Student: How does a binder grip a largely helical surface where small alanines and larger hydrophobic side chains lie among polar and charged groups? That is the problem at this site on a STAS domain-containing protein.

The target sequence is: MTGKREHTLVITGDAGIKSAAEVATGLKDALASYNKVCVDTRTLTAADISTVQSLLAARSSAAAQGKSLLMAVPLGVPLSAVLQAAGFLAASQVHRDFWIPSSDQP

The starting minibinder, of 83 residues, is: SDELDEEDEEILEELEEIEEKSKSPEVKELAKKIRKTLKEMIKKEKELEELEGEDFEELKEIFKEGREKFLKAFAEAIEEINS

The predicted pose of the binder on its target:
């Protein structure tokens, strides 16, 4: 637990509302164990807006603990489609950077 | 209880007003997307209640937090367009 490094949390399969408890638990456990968590969504088969809500809440929780939650690029196709439909890609640059971080960001 | 709560209704009304009354085509289009997305969020949160898991209270708080961050991003995007 102490002295921990980065961790990549892979979310796979259907990450929509029926899996919300598993998604939330996975994010919570990763943030309890690691100071920097990178979320890999490349193998998702489905996502919905609840997936986005869970990730935004996890980002906020990480920040409140002095920890870091990042999205691995590229985003899984189902998640990218949800974000585009929701208007997140038209949001401010700060919010776009969370979902599509530049190569210069940690 | 099973209907929109009062806060949700007020937010949806504000978004509809922005969509109808803004003079900026970009703001109108964004407000339309945000209003549609908020309705989807509310619908998914109600579906959570139907799943009857012991974790639903914790999940409701998680989803409420996500919705607040989503709405904050919208407010910031509007400021960016208007500046």
């Amino acid at each position: 637990m102490t002295g921990k490094r980065e961790h990549t949390l892979v979310i796979t399969g259907d990450a929509g509302i029926k899996s919300a408890a598993e998604v939330a638990t996975g994010l919570k456990d990763a943030l309890a164990s690691y100071n920097k968590v990178c979320v890999d969504t490349r193998t998702l088969t489905a996502a919905d807006i609840s997936t986005v809500q869970s990730l935004l809440a996890a980002r906020s929780s990480a920040a409140a603990q002095g920890k870091s939650l990042l999205m691995a690029v590229p985003l899984g196709v189902p998640l990218s489609a949800v974000l585009q439909a929701a208007g997140f890609l038209a949001a401010s640059q700060v919010h776009r950077d969370f979902w599509i971080p530049s190569s210069d960001q940690p | 209880s099973d209907e929109l709560d009062e806060e949700d209704e007020e937010i949806l009304e504000e978004l509809e007003e922005i969509e109808e009354k803004s003079k900026s085509p970009e703001v109108k289009e964004l407000a339309k997307k945000i209003r549609k997305t908020l309705k989807e969020m509310i619908k998914k949160e109600k579906e959570l209640e139907e799943l009857e898991g012991e974790d639903f209270e914790e999940l409701k708080e998680i989803f409420k937090e996500g919705r607040e961050k989503f709405l904050k991003a919208f407010a910031e995007a509007i400021e960016e367009i208007n500046s």

Tutor: It must cover the greasy parts without burying polar groups that have no partner. All structures and outcomes here are computed, not measured. We compare each candidate with the best design so far, the template.

Student: The first candidate has glutamine in place of Glu40, on helix 2 against target Ile49, and tyrosine in place of Phe70, on helix 3 against target Phe88. What is the consequence for binding?

Tutor: Enhanced binding is predicted, and this becomes the template. Both contacts persist, while Tyr70 also meets target Ala86 and hydrogen-bonds to its backbone. Binder Phe74 gains target Gly87 and Phe88, though contacts farther along helix 3 fade. The added hydroxyl plausibly helps, but the swaps come together.

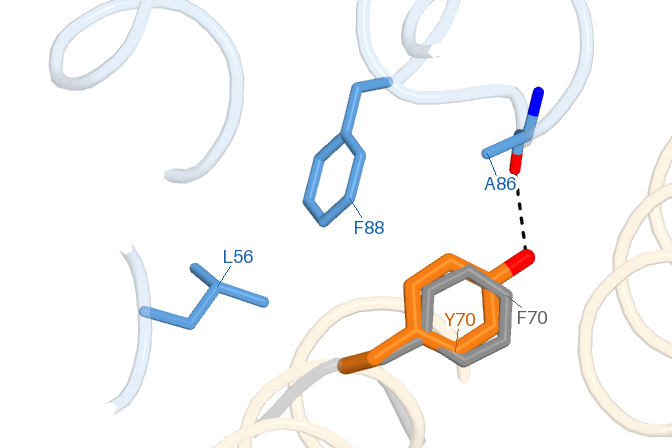
Tyrosine (orange) in place of Phe70 (gray), with target Leu56, Ala86 and Phe88 (blue). Dashes in these pictures mark polar contacts in a single prediction; some don't hold up in repeat predictions, and the text doesn't count them.

Student: Take valine in place of Leu48, which touches target Ile17, and tyrosine in place of Phe63, which covers target Ile17, Ala20, Ser50 and Gln53. Improvement or regression?

Tutor: A predicted regression. Val48 hardly reaches Ile17, Tyr63 loses Ala20, and binder Lys44 and Leu51 also leave Ile17. Thinner cover over that hydrophobic side chain may be the cost.

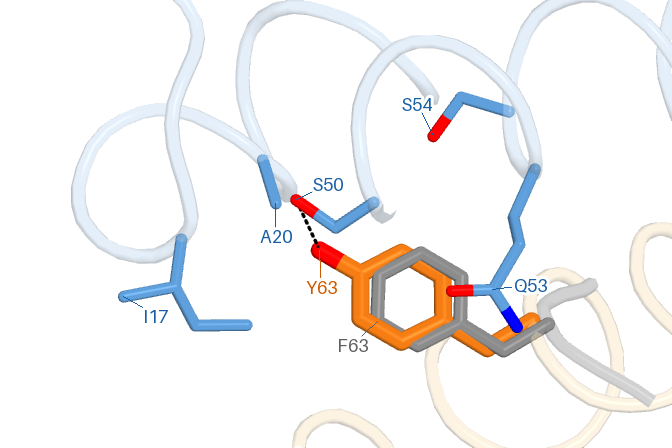
Tyrosine in place of Phe63, with target Ile17, Ala20, Ser50 and Gln53.

Student: Is arginine in place of Leu59, which rests on target Ala20 and Ala21, expected to enhance or reduce affinity alongside valine in place of Phe63?

Tutor: It is expected to reduce it sharply. No reliable arrangement of the complex emerges. Alanines offer a charge no partner, and valine is short and less suited to helices, so either swap could contribute.

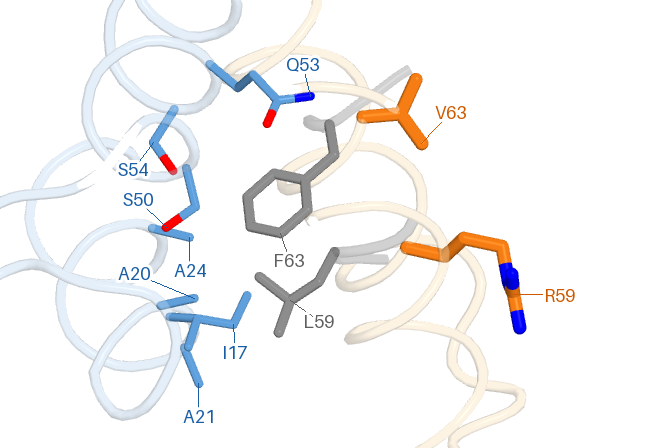
Valine in place of Phe63 and arginine in place of Leu59, overlaid on the template's pose near target Ile17, Ala20, Ala21 and Gln53.

Student: Next come asparagine in place of Gln40, by target Ile49; arginine in place of Leu51, a loop residue on target Ile17; aspartate in place of Glu58, salt-bridged to target Lys28; and proline in place of Phe63. How does binding respond?

Tutor: Predicted binding falls greatly, and the binder's placement is uncertain. Proline may disrupt helix 3 where a backbone hydrogen bond links it to target Gln53, though the other swaps cloud the blame.

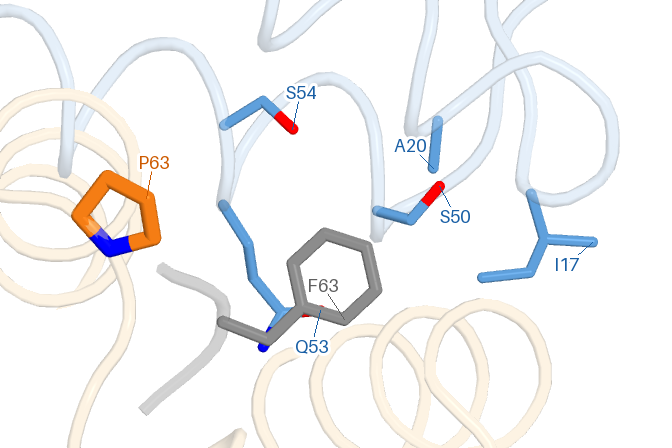
Proline in place of Phe63, overlaid on the template's pose near target Ile17, Ser50 and Gln53.

Student: Is leucine in place of Thr37, which contacts target Ile49 and Ala86, a step forward or back when paired with tyrosine in place of Asp55, which grazes target Ala21?

Tutor: A long step back in the prediction, leaving no dependable complex to inspect. Both side chains grow, so crowding is one possibility.

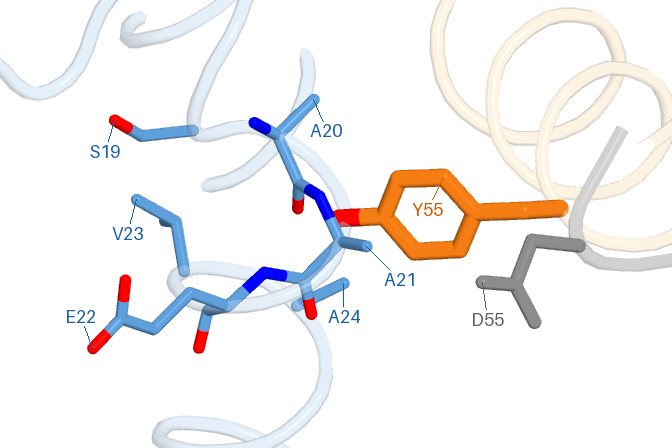
Tyrosine in place of Asp55, overlaid on the template's pose near target Ala20, Ala21 and Glu22.

Student: Consider leucine in place of Ile62 and leucine in place of Gly66. Both old residues lightly brush target Gln53 and Ala57 from helix 3. Should affinity rise or fall?

Tutor: It is expected to fall steeply, with no trustworthy docking. Glycine may let the helices approach closely, leaving no room for leucine, but that swap is not isolated.

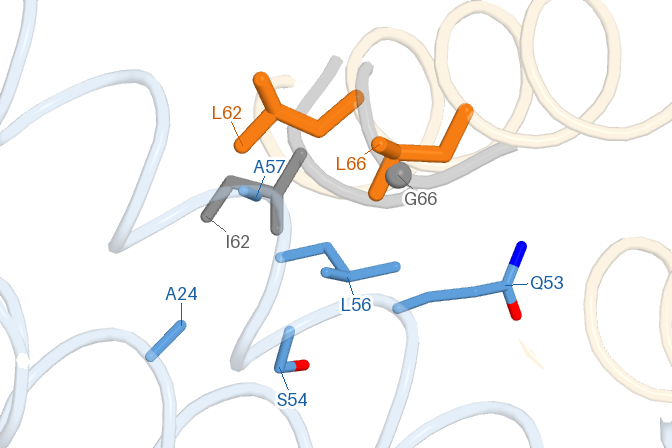
Leucine in place of both Gly66 and Ile62, with target Gln53, Ser54, Leu56 and Ala57.

Student: What follows from arginine in place of Thr37, by target Ile49 and Ala86, and glutamine in place of Met41, which lies against target Ile49 and Gln53?

Tutor: Much weaker predicted binding, without a well-defined complex. Both swaps bring strongly polar groups toward Ile49, which probably prefers nonpolar company.

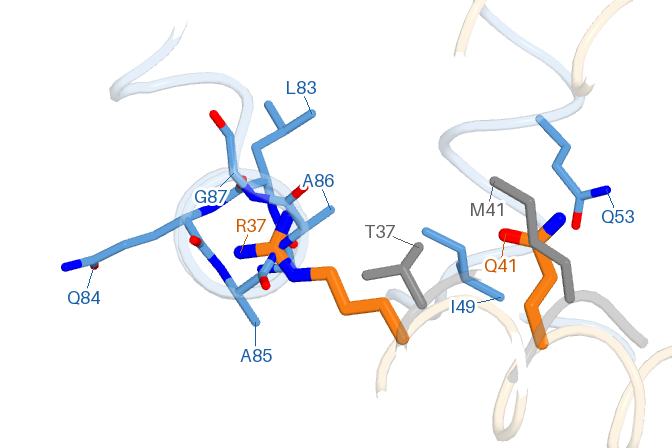
Glutamine in place of Met41 and arginine in place of Thr37, overlaid on the template's pose near target Ile49, Gln53 and Ala86.

Student: Now glutamine in place of Leu48, on target Ile17, and glutamate in place of Lys69, which skims target Leu56 and Ser60. Better or worse?

Tutor: Far worse, as modelled. Gln48 keeps Ile17, and Glu69 meets Leu56 and hydrogen-bonds to Ser60. However, binder Leu51 leaves Ile17, and binder Lys44 loses its packing against target Asp48. Polar cover for Ile17 may cost more than the new contacts repay.

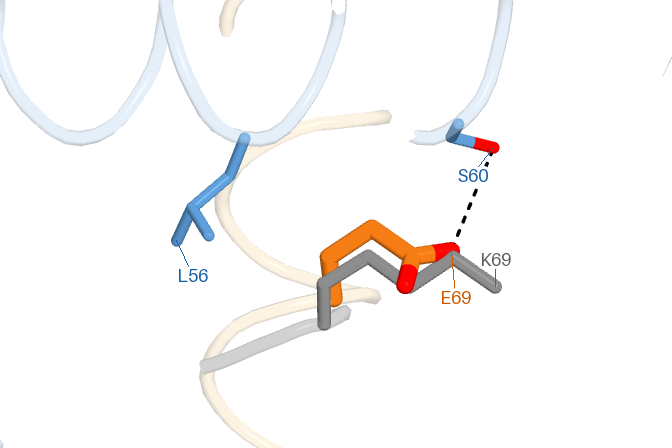
Glutamate in place of Lys69, with target Leu56 and Ser60.

Student: Suppose we restore glutamate in place of Gln40 and phenylalanine in place of Tyr70, adding asparagine in place of both Lys69 and Lys44. Lys44 touches target Ile17 and Ile49 and forms a salt bridge with target Asp48. Enhancing or reducing?

Tutor: Expected to be strongly reducing. Asn44 retains only Ile17, Glu40 scarcely reaches Ile49, and Asn69 stays peripheral. Phe70 keeps target Phe88 but loses target Ala86. The missing hydrogen bond and salt bridge are both suspects.

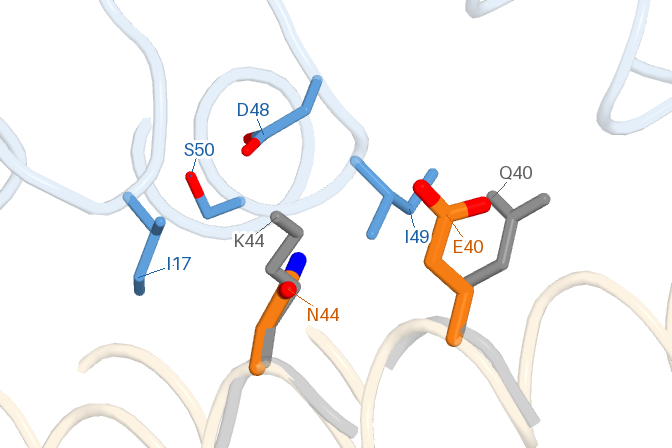
Asparagine in place of Lys44 and glutamate in place of Gln40, with target Ile17, Asp48 and Ile49.

Student: How would you summarise leucine in place of Lys69, near target Leu56, with methionine in place of Phe74, which contacts target Gly87, Phe88 and Ala91?

Tutor: Predicted binding is enhanced, and both swaps enter the template. Leu69 settles against Leu56, Met74 keeps Gly87 and Phe88, and binder Leu30 gains target Gly87 and Ala90. Leucine plausibly matches its hydrophobic neighbour, while flexible methionine may let helix 2 approach.

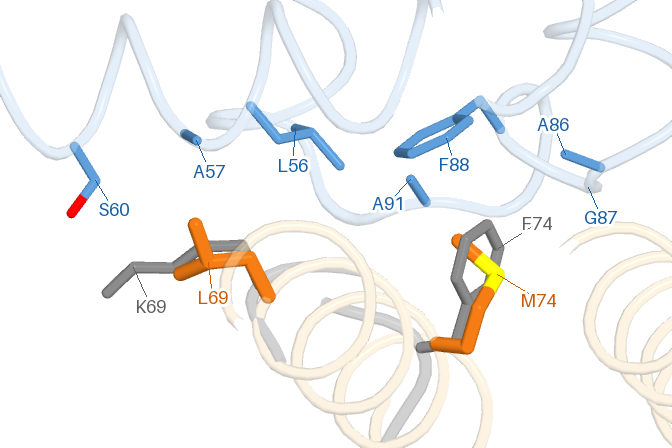
Methionine in place of Phe74 and leucine in place of Lys69, with target Leu56, Gly87 and Phe88.

Student: Is glutamate in place of both Gln40, now just grazing target Ile49, and Leu69, on target Leu56, an improvement or a regression?

Tutor: Neither; it is predicted to perform on par, so the template stays. Glu40 meets Ile49, and Glu69 trades Leu56 for target Ser60. Position 69 apparently has both a nonpolar and a polar partner available, so glutamate there is not always costly.

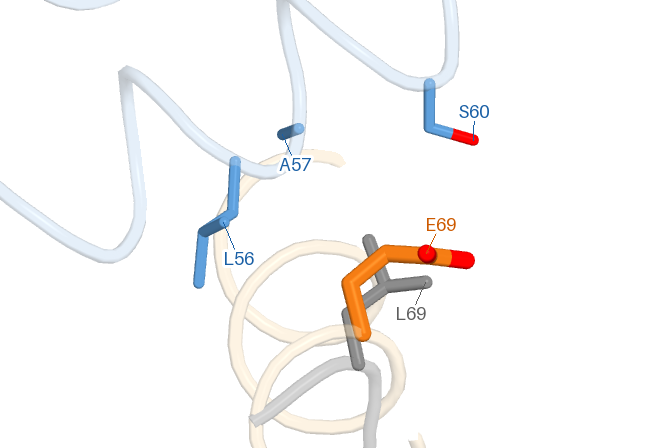
Glutamate in place of Leu69, with target Leu56, Ala57 and Ser60.

Student: Another candidate has asparagine in place of Lys44, the partner of target Asp48; phenylalanine in place of both Tyr70 and Met74, which share target Phe88; and alanine in place of Ile81, which has no lasting target contact. Is higher or lower affinity expected?

Tutor: Much lower affinity is expected. Phe74 keeps methionine's contacts, but the salt bridge and the hydrogen bond to target Ala86 vanish, and binder Leu48 leaves target Ile17. The swaps at 44 and 70 again coincide, so their effects remain entangled.

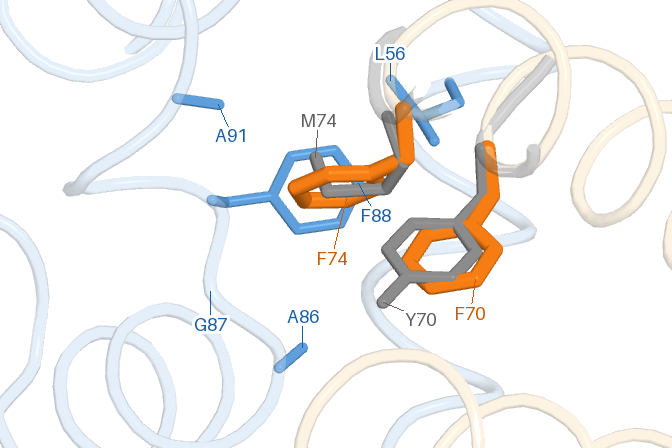
Phenylalanine in place of both Met74 and Tyr70, with target Ala86, Gly87 and Phe88.

Student: What about asparagine in place of Lys44, methionine in place of Glu47, threonine in place of Ile62 and leucine in place of Phe63? Lys44 and Phe63 contact target Ile17, Glu47 only brushes it, and Ile62 sits loosely by target Ser54.

Tutor: Stronger binding is predicted, and all four carry forward. Asn44 and Met47 lie against Ile17, and Thr62 engages Ser54. Leu63 gives up target Ile17 and Ala20 but keeps target Ser50 and Gln53, including the backbone hydrogen bond. Methionine may take over covering Ile17. The salt bridge to target Asp48 is dispensable here, which points suspicion for those earlier setbacks toward losing binder Tyr70.

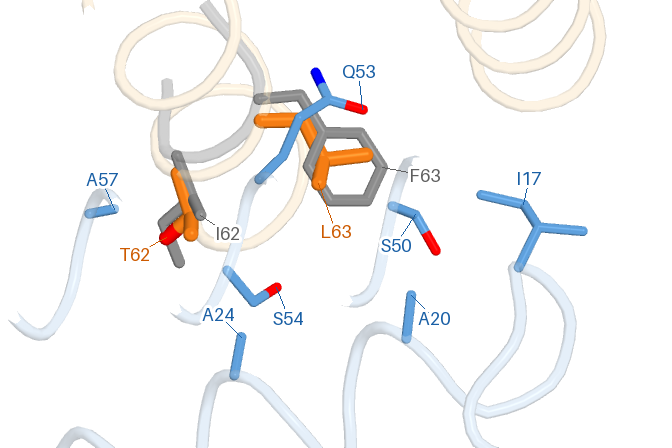
Leucine in place of Phe63 and threonine in place of Ile62, with target Ile17, Ser50, Gln53 and Ser54.

Student: Late in helix 3, take aspartate in place of Glu76, faintly touching target Ser92 and His95, and valine in place of Ala77, faintly touching target Ala90 and Ala91. Gain or loss?

Tutor: Neither; the prediction is about level, and the template stands. Asp76 hydrogen-bonds to His95 and Val77 meets Ser92, while binder Thr62 loses target Ser54. Contacts at this edge may add little, or be offset elsewhere.

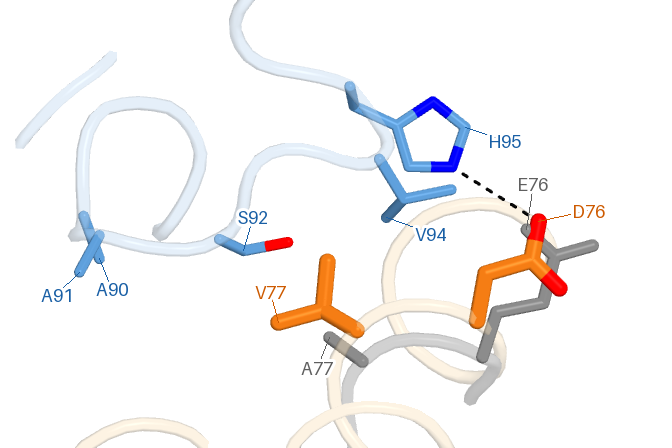
Valine in place of Ala77 and aspartate in place of Glu76, with target Ala91, Ser92 and His95.

Student: Would serine in place of Thr37, against target Ile49 and Ala86, raise or lower affinity alongside glutamate in place of Lys72, which has no stable target partner?

Tutor: It is expected to do neither, so the swaps are not kept. Ser37 holds Ile49 but loses Ala86, binder Gln40 gains Ile49, and Glu72 remains unengaged. A small hydroxyl-bearing residue seems sufficient at 37.

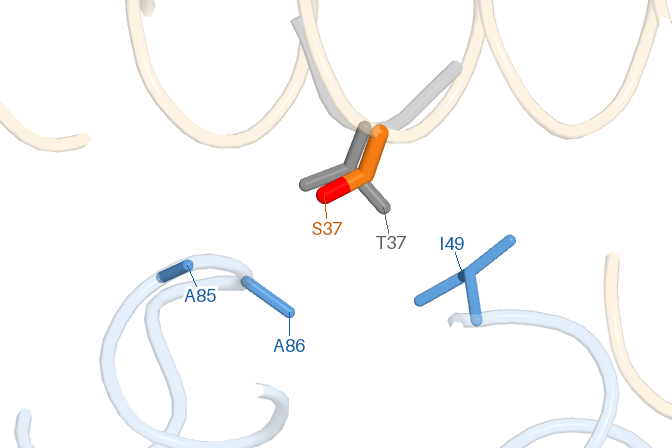
Serine in place of Thr37, with target Ile49, Ala85 and Ala86.

Student: What happens with asparagine in place of Lys33, on target Ala85 and Gly87; proline in place of Thr37; serine in place of Ala73, on target His95; and histidine in place of Glu80, which grazes target Ser92?

Tutor: Predicted binding is reduced. Asn33 hardly reaches Ala85, Ser73 trades His95 for a hydrogen bond to target Gln93, and His80 stays marginal. Pro37 keeps threonine's contacts but may distort helix 2, where binder Leu30 loses target Ala90 and binder Leu48 loses target Ile17.

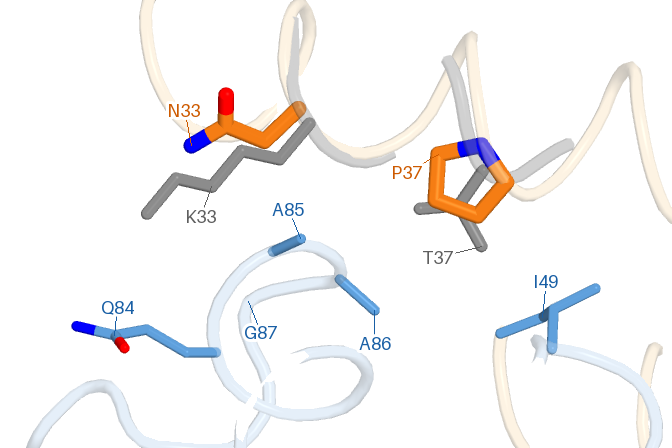
Proline in place of Thr37 and asparagine in place of Lys33, with target Ile49, Ala85, Ala86 and Gly87.

Student: Is alanine in place of Glu7, on helix 1, with lysine in place of Glu29, on helix 2, enhancing or reducing? Neither glutamate consistently touches the target.

Tutor: Expected to be neither, and the template is unchanged. The new residues also stay off the interface, which probably explains it, although binder Lys33 gains a hydrogen bond to the backbone of target Gln84.

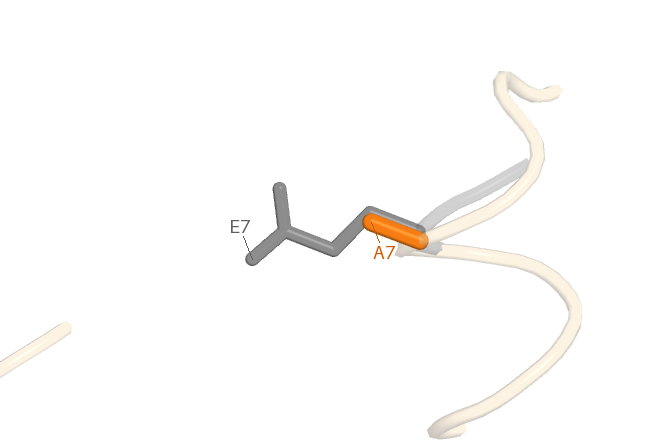
Alanine in place of Glu7, with no target residue close enough to draw.

Student: Which design comes out best overall?

Tutor: The one carrying Gln40, Asn44, Met47, Thr62, Leu63, Leu69, Tyr70 and Met74. It is predicted to bind far better than the start, with a confidently modelled interface.

Its sequence is: SDELDEEDEEILEELEEIEEKSKSPEVKELAKKIRKTLKQMIKNEKMLEELEGEDFEELKETLKEGRELYLKAMAEAIEEINS

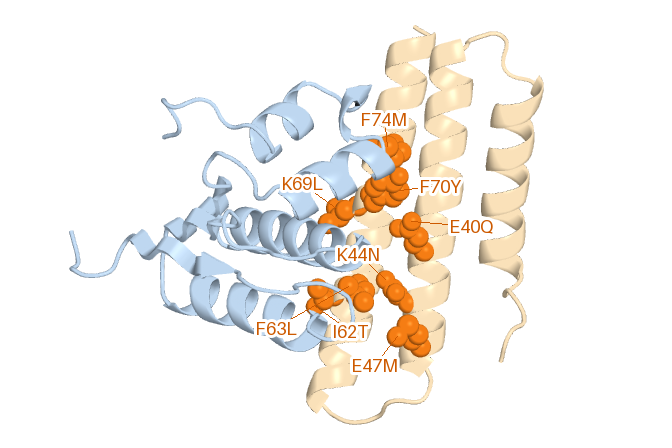
The final complex, with the target pale blue, the binder pale orange and side chains that differ from the start as orange spheres.

Student: So what does this target want from a binder?

Tutor: The predictions favor mostly nonpolar cover from two helices, with a few polar anchors, though grouped swaps leave individual credit uncertain. On binder helix 2, that means threonine or serine at 37 and methionine at 41 against target Ile49, with Met47 and Leu48 over target Ile17.

On binder helix 3, they favor Leu59 on target Ala20 and Ala21, leucine or phenylalanine at 63 against target Ser50 and Gln53, and Met74 by target Gly87 and Phe88. Leucine at 69 suits target Leu56, though glutamate can be tolerated. Binder Tyr70 both packs and hydrogen-bonds at target Ala86, while binder Glu58 and Glu65 pair with target Lys28 and Ser60, respectively.

They disfavor candidates that put proline in these helices, add bulk at 37 or 66, bring strongly polar groups to 41, 48 or 59, or remove the hydroxyl at 70.